# Substitutions in an antibody Fv against a Granulicatella copper ion binding protein

The target is a copper ion binding protein from Granulicatella: MIKEFKVEGLKCSGCAKAVENAVSAVEGVEKASVDFEAKKLTVEFLQDKAEEQKIIEAVSKAGYQAELA

The starting Fv is: VH: EVQLVESGGGLVQPGGSLRLSCAASGFTSSTPFMHWVRQAPGKGLEWVASINSLAGITSYADSVKGRFTISADTSKNTAYLQMNSLRAEDTAVYYCAREEFGTNPLGDSSDSYIAYWGQGTLVTVSS VL: DIQMTQSPSSLSASVGDRVTITCRASQSISSYLAWYQQKPGKAPKLLIYSASRLQSGVPSRFSGSRSGTDFTLTISSLQPEDFATYYCQQDRSLPFTFGQGTKVEIK

The site spans the target loop from Gly9 to Cys12, the Gly63–Tyr64 loop, and neighbouring strands and helices. In the starting complex, heavy-chain CDR-H2 lies against target Ala62 to Tyr64, CDR-H3 covers target Glu8, and light-chain CDR-L3 meets target Lys11, Glu37 and Lys39.

All structures and binding outcomes here are computed, with no measurement behind them. Numbering runs sequentially along each chain, and each design is compared with its parent, the best design so far.

## Heavy-chain P32Y

Given P32Y, predicted binding drops sharply. Heavy-chain Pro32 only grazes target Gly63, yet with tyrosine the complex cannot be modelled reliably. There may be too little room for the ring, and the parent stays.

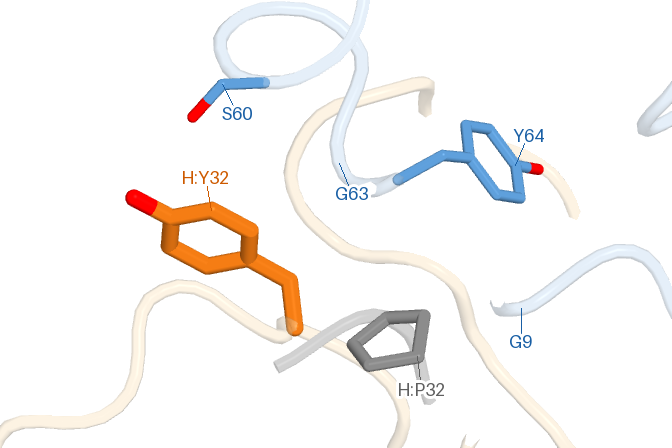
Heavy-chain P32Y laid onto the parent's pose, with the old side chain gray, the new one orange, and target Gly9, Ser60, Gly63 and Tyr64 blue. Dashes in these pictures mark polar contacts in a single prediction; the text counts only contacts that most of the models share.

## Heavy-chain G102S / light-chain L94P

Honestly, the G102S/L94P mutant looks like a large step backward in the prediction, and its placement is uncertain. In the parent, the heavy-chain Gly102 backbone hydrogen-bonds to target Glu8, and light-chain Leu94 pairs backbones with target Lys11. Proline lacks an amide hydrogen and serine is less flexible than glycine, so either could disturb these bonds.

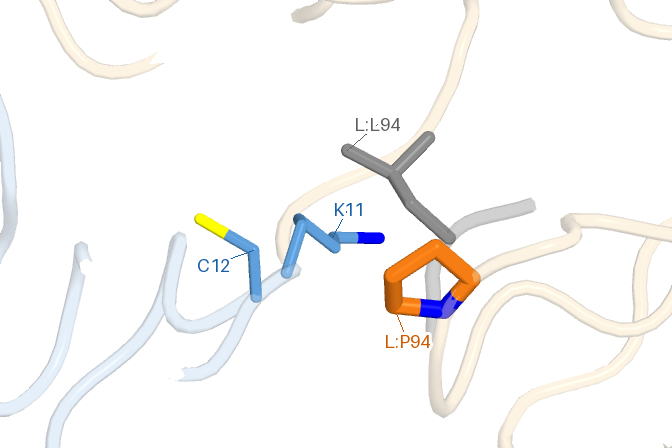
Light-chain L94P beside target Lys11 and Cys12.

## Light-chain L94W

The modelled interface for L94W is likely better than the parent's. Light-chain Trp94 keeps the backbone bond and packing with target Lys11 and also reaches target Cys12, while heavy-chain Ile57 gains contact with target Cys15. The broad ring probably covers this loop more fully. This design becomes the parent.

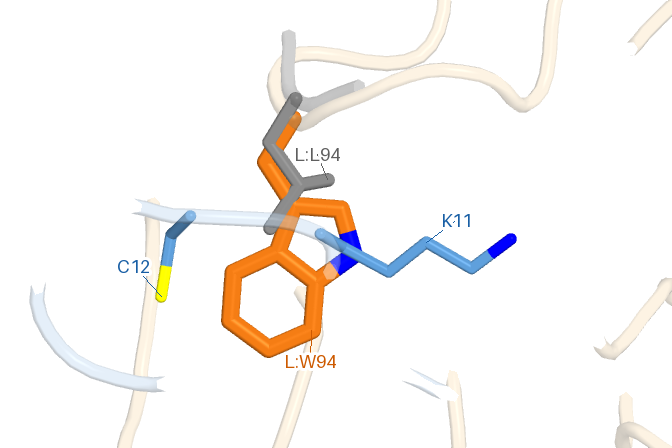
Light-chain L94W beside target Lys11 and Cys12.

## Heavy-chain S30R

Under S30R, predicted binding is essentially unaffected. Neither serine nor arginine holds a contact with the target from this CDR-H1 position, and serine stays.

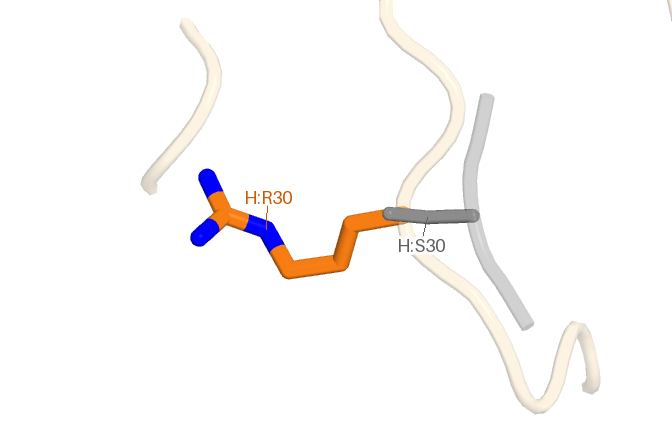
Heavy-chain S30R, with no target residue close enough to draw.

## Heavy-chain P32V/F101L / light-chain F96Y

Predicted affinity for the P32V/F101L/F96Y variant goes far down, and no dependable complex emerges. In the parent, heavy-chain Phe101 lies across target Glu8, Tyr64 and Gln65, heavy-chain Pro32 rests on target Gly63, and light-chain Phe96 on target Lys11. Leucine may cover less than the flat Phe101 ring, but the three effects cannot be separated.

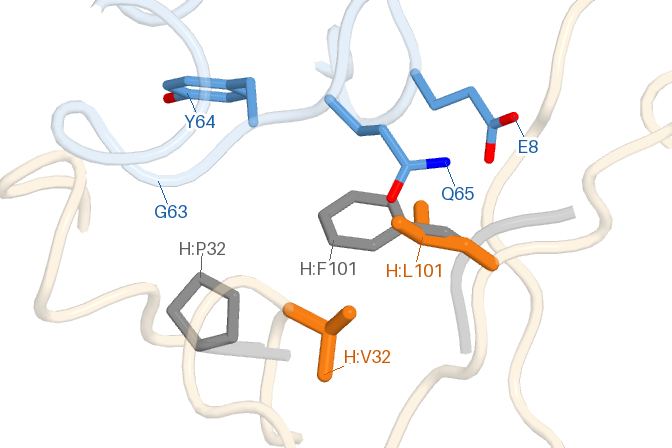
Heavy-chain F101L/P32V laid onto the parent's pose, with target Glu8, Gly63, Tyr64 and Gln65.

## Light-chain S93Q

Given S93Q, computed binding stays about level. Light-chain Gln93 leans on target Phe36, which serine only brushes, and heavy-chain Thr103 gains a hydrogen bond to target Gln65. These contacts bring no clear benefit, so the parent stays.

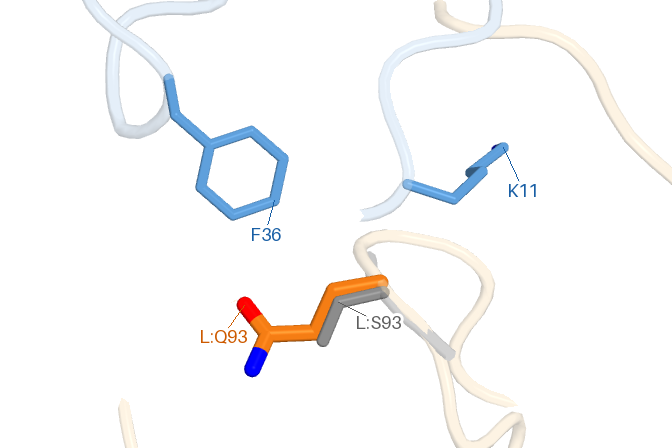
Light-chain S93Q near target Lys11 and Phe36.

## Heavy-chain D111N / light-chain D91A

The D111N/D91A mutant looks like a major setback for predicted binding. Heavy-chain Asp111 contacts target Glu8 and Gly9 and forms salt bridges with target Lys11 and Lys39; asparagine instead bonds to target Gln65. Light-chain Ala91 keeps its backbone bond to target Lys11, but CDR-H2 contacts shift, suggesting that the pair of substitutions reseats the Fv.

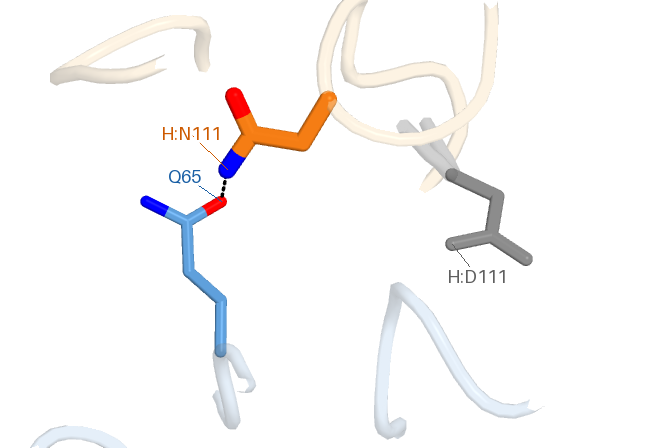
Heavy-chain D111N with target Gln65, the parent laid onto the new pose.

## Heavy-chain G107K

The computed interface for G107K is likely worse than the parent's. Heavy-chain Gly107 skims target Glu67, whereas lysine hydrogen-bonds to the backbone of target Leu68. That does not explain the loss; perhaps CDR-H3 needs glycine's flexibility here.

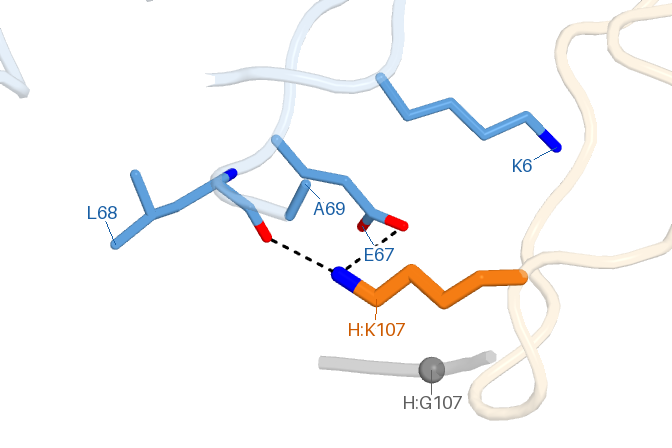
Heavy-chain G107K with target Lys6, Glu67, Leu68 and Ala69, the parent laid onto the new pose.

## Heavy-chain N52W/S109W / light-chain R92D

Under N52W/S109W/R92D, predicted binding is far worse, with no trustworthy arrangement of the partners. In the parent, heavy-chain Asn52 bonds to the target Gly63 backbone, and light-chain Arg92 forms a salt bridge with target Glu37. Aspartate would face a like charge, and the two tryptophans may crowd the interface.

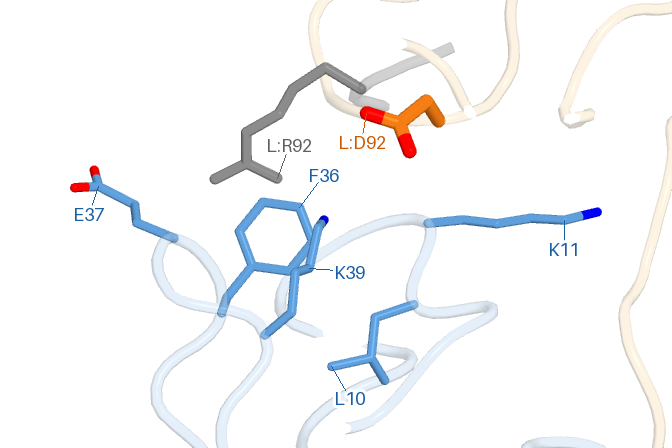
Light-chain R92D near target Phe36, Glu37 and Lys39.

## Heavy-chain D108S/D111G / light-chain F96Y

Predicted affinity for the D108S/D111G/F96Y variant goes up. Light-chain Tyr96 keeps the ring against target Lys11 and adds a hydrogen bond to it. Heavy-chain Gly111 gives up the salt bridges but bonds through its backbone to target Glu8, a bond that heavy-chain Gly102 loses.

Heavy-chain Ser108 just reaches target Glu67, while its neighbour Ser109 gains hydrogen bonds to target Gln65 and Glu67. A less acidic, more flexible CDR-H3 may settle better against these strands, though no substitution can be credited alone. All three carry forward.

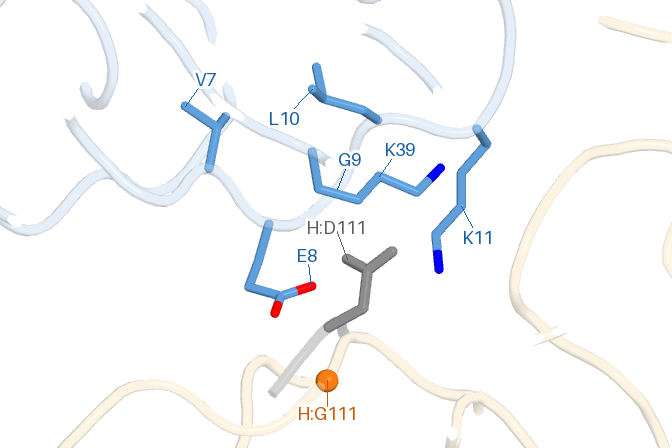
Heavy-chain D111G near target Glu8, Gly9, Lys11 and Lys39.

## Heavy-chain N52A/S108D / light-chain W94F

Given N52A/S108D/W94F, expected binding drops. Light-chain Phe94 keeps tryptophan's contacts, and heavy-chain Asp108 still only grazes target Glu67. Heavy-chain Ala52 loses the hydrogen bond to target Gly63, a plausible cause, although CDR-H1 packing also shifts.

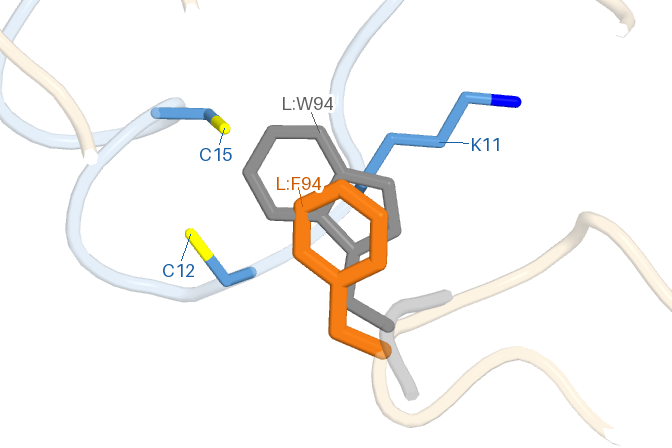
Light-chain W94F beside target Lys11, Cys12 and Cys15.

## Light-chain Y32M

Honestly, the Y32M mutant looks like a big step backward in the model. Light-chain Tyr32 hydrogen-bonds to target Glu8 and lies against both it and target Lys39. Methionine holds no contact, presumably because it offers neither the hydroxyl nor the flat ring.

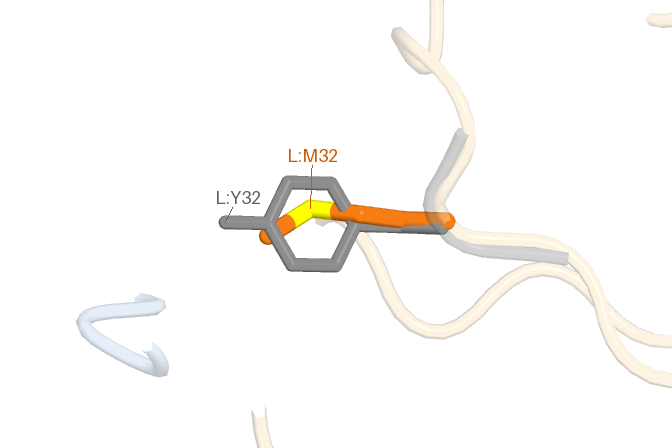
Light-chain Y32M, the parent laid onto the new pose, with no target residue close enough to draw.

## Heavy-chain G111I

The modelled interface for G111I is likely far worse than the parent's. Heavy-chain Ile111 loses the backbone bond to target Glu8, and heavy-chain Ser109 loses bonds to target Lys6 and Gln65. A bulky, β-branched side chain probably keeps the loop from lying close to this polar surface.

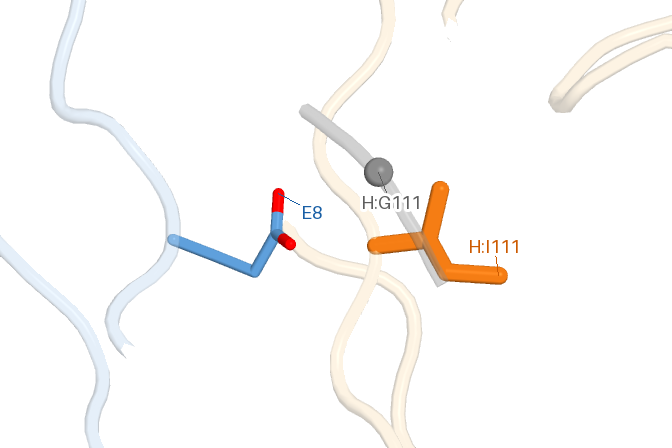
Heavy-chain G111I beside target Glu8.

## Heavy-chain P32Y/N52Y/S112Y

Under P32Y/N52Y/S112Y, computed binding is much worse, and the Fv cannot be placed with confidence. Tyrosines replace heavy-chain Pro32 and Asn52, both at target Gly63, and heavy-chain Ser112, whose backbone bonds to target Lys11. P32Y alone is harmful in the starting design, so this says little about the other two.

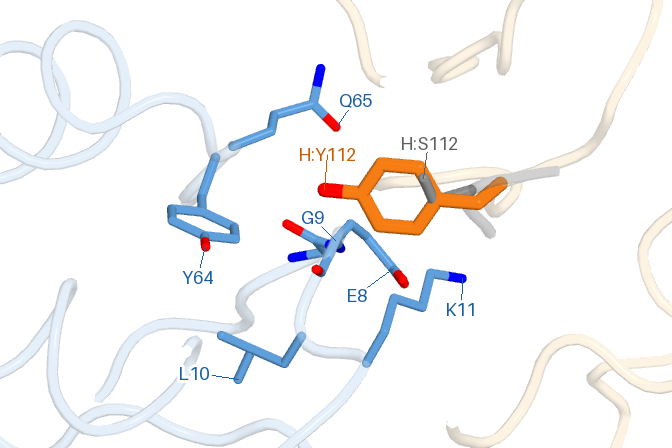
Heavy-chain S112Y laid onto the parent's pose, near target Glu8, Lys11 and Tyr64.

## Light-chain S93Q/W94F

Predicted affinity for the S93Q/W94F variant goes up, and both substitutions carry forward. Light-chain Gln93 makes only glancing contacts, while Phe94 holds target Lys11 but lets go of target Cys12. Heavy-chain Phe33 moves from target Gly9 and Tyr64 to Lys11 and Cys15, and heavy-chain Pro32 eases off target Gly63.

The same shift accompanies W94F in N52A/S108D/W94F, so the smaller ring may permit it. The contacts do not clearly explain the gain, however, and neither substitution is isolated on this parent.

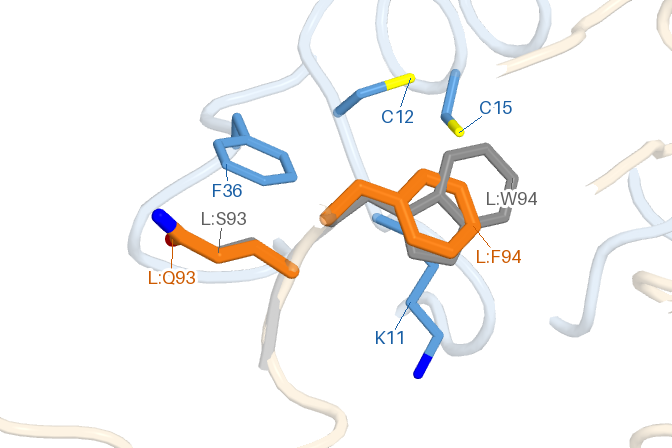
Light-chain W94F/S93Q with target Lys11, Cys12, Cys15 and Phe36.

## Heavy-chain S30R, revisited

Given S30R on this parent, predicted binding again stays about level. Heavy-chain Arg30 now touches and hydrogen-bonds to target Ser60, where serine makes no lasting contact. A bond at the rim may merely replace one to water, and serine stays.

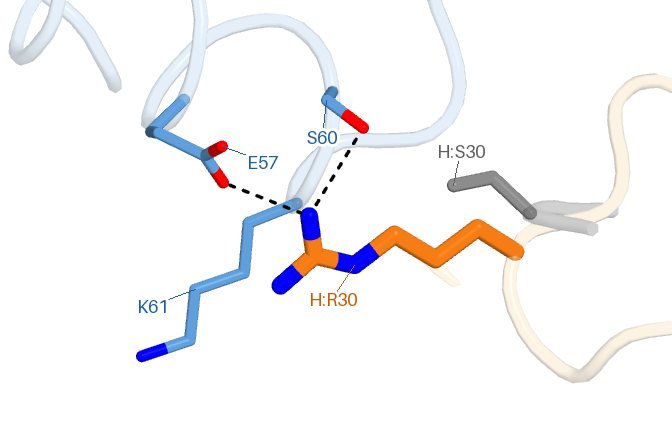
Heavy-chain S30R near target Glu57, Ser60 and Lys61.

## Heavy-chain A55Q/S108D / light-chain R53N

The A55Q/S108D/R53N mutant looks like a wash in the prediction. Heavy-chain Gln55 trades a backbone bond to target Ala62 and contact with Tyr64 for packing against target Ala18 and Ala62, while heavy-chain Asn52 switches from target Gly63 to Tyr64. Heavy-chain Asp108 nears the like-charged target Glu67, and light-chain position 53 remains out of contact. Gains and losses may cancel, and the parent stays.

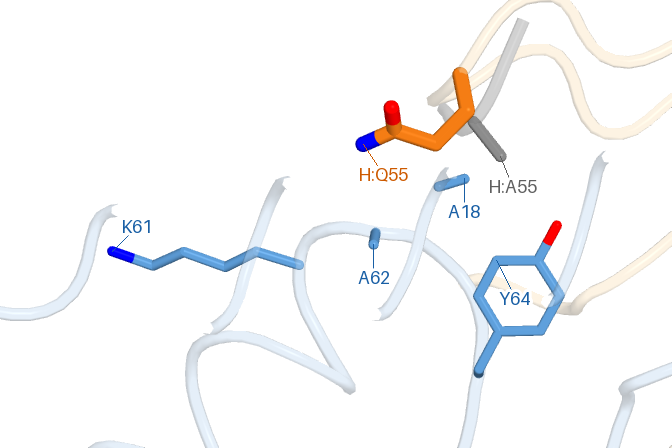
Heavy-chain A55Q near target Ala18, Lys61, Ala62 and Tyr64.

## Heavy-chain S108D

The computed interface for S108D is likely about equal to the parent's. Heavy-chain Asp108 brushes target Lys6 instead of Glu67, and heavy-chain Ser109 loses its backbone bond to target Glu67. Serine stays, but this tolerance points toward N52A as the liability in N52A/S108D/W94F.

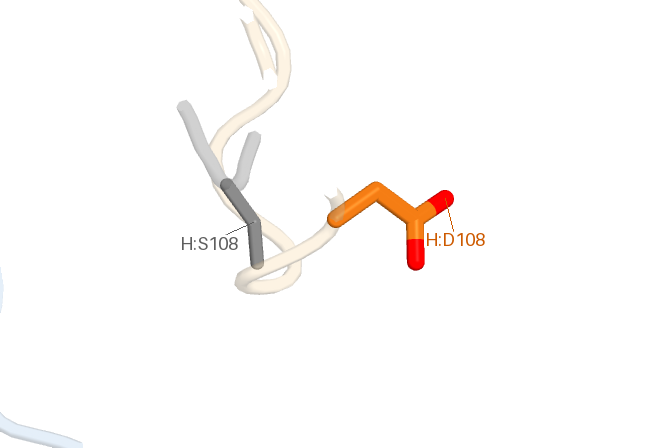
Heavy-chain S108D, the parent laid onto the new pose, with no target residue close enough to draw.

## Heavy-chain D108S/D111G with light-chain S93Q/L94F/F96Y

The best design carries these five substitutions and is predicted to bind far better than the start, with a confidently modelled interface: VH: EVQLVESGGGLVQPGGSLRLSCAASGFTSSTPFMHWVRQAPGKGLEWVASINSLAGITSYADSVKGRFTISADTSKNTAYLQMNSLRAEDTAVYYCAREEFGTNPLGSSSGSYIAYWGQGTLVTVSS VL: DIQMTQSPSSLSASVGDRVTITCRASQSISSYLAWYQQKPGKAPKLLIYSASRLQSGVPSRFSGSRSGTDFTLTISSLQPEDFATYYCQQDRQFPYTFGQGTKVEIK

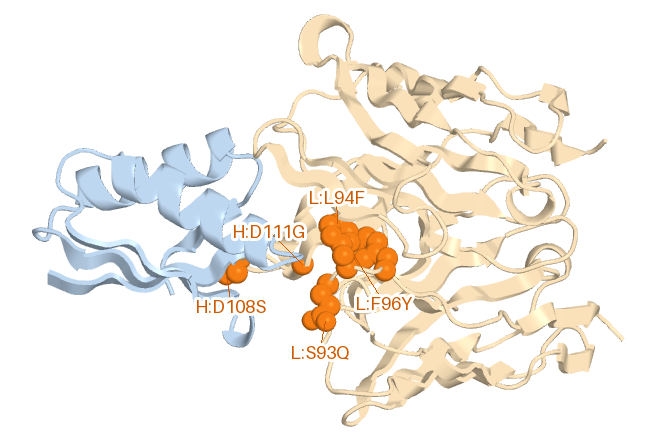
The final complex, with the target pale blue, the Fv pale orange, and side chains that differ from the start as orange spheres.

The predictions favor a binder that surrounds target Lys11. Heavy-chain Phe33 and aromatic rings at light-chain positions 94 and 96 enclose its long side chain. Light-chain Tyr96 adds a hydrogen bond, as do the backbones of light-chain Asp91 and heavy-chain Ser112, and heavy-chain Glu99 supplies the countercharge.

Around that centre, they favor light-chain Tyr32 at target Glu8, and a small residue at heavy-chain position 111, with heavy-chain Ser109 bonding to target Lys6 and Glu67. They also favor keeping heavy-chain Asn52 at target Gly63, the heavy-chain Phe101 ring over target Tyr64, and the positive light-chain Arg92 at target Glu37, although that evidence comes only from combined substitutions.

The predictions disfavor tyrosine at heavy-chain position 32, lysine at 107 and isoleucine at 111, along with methionine at light-chain position 32 and possibly proline at 94. Extra contacts at the rim, such as those of heavy-chain Arg30, bring little expected gain.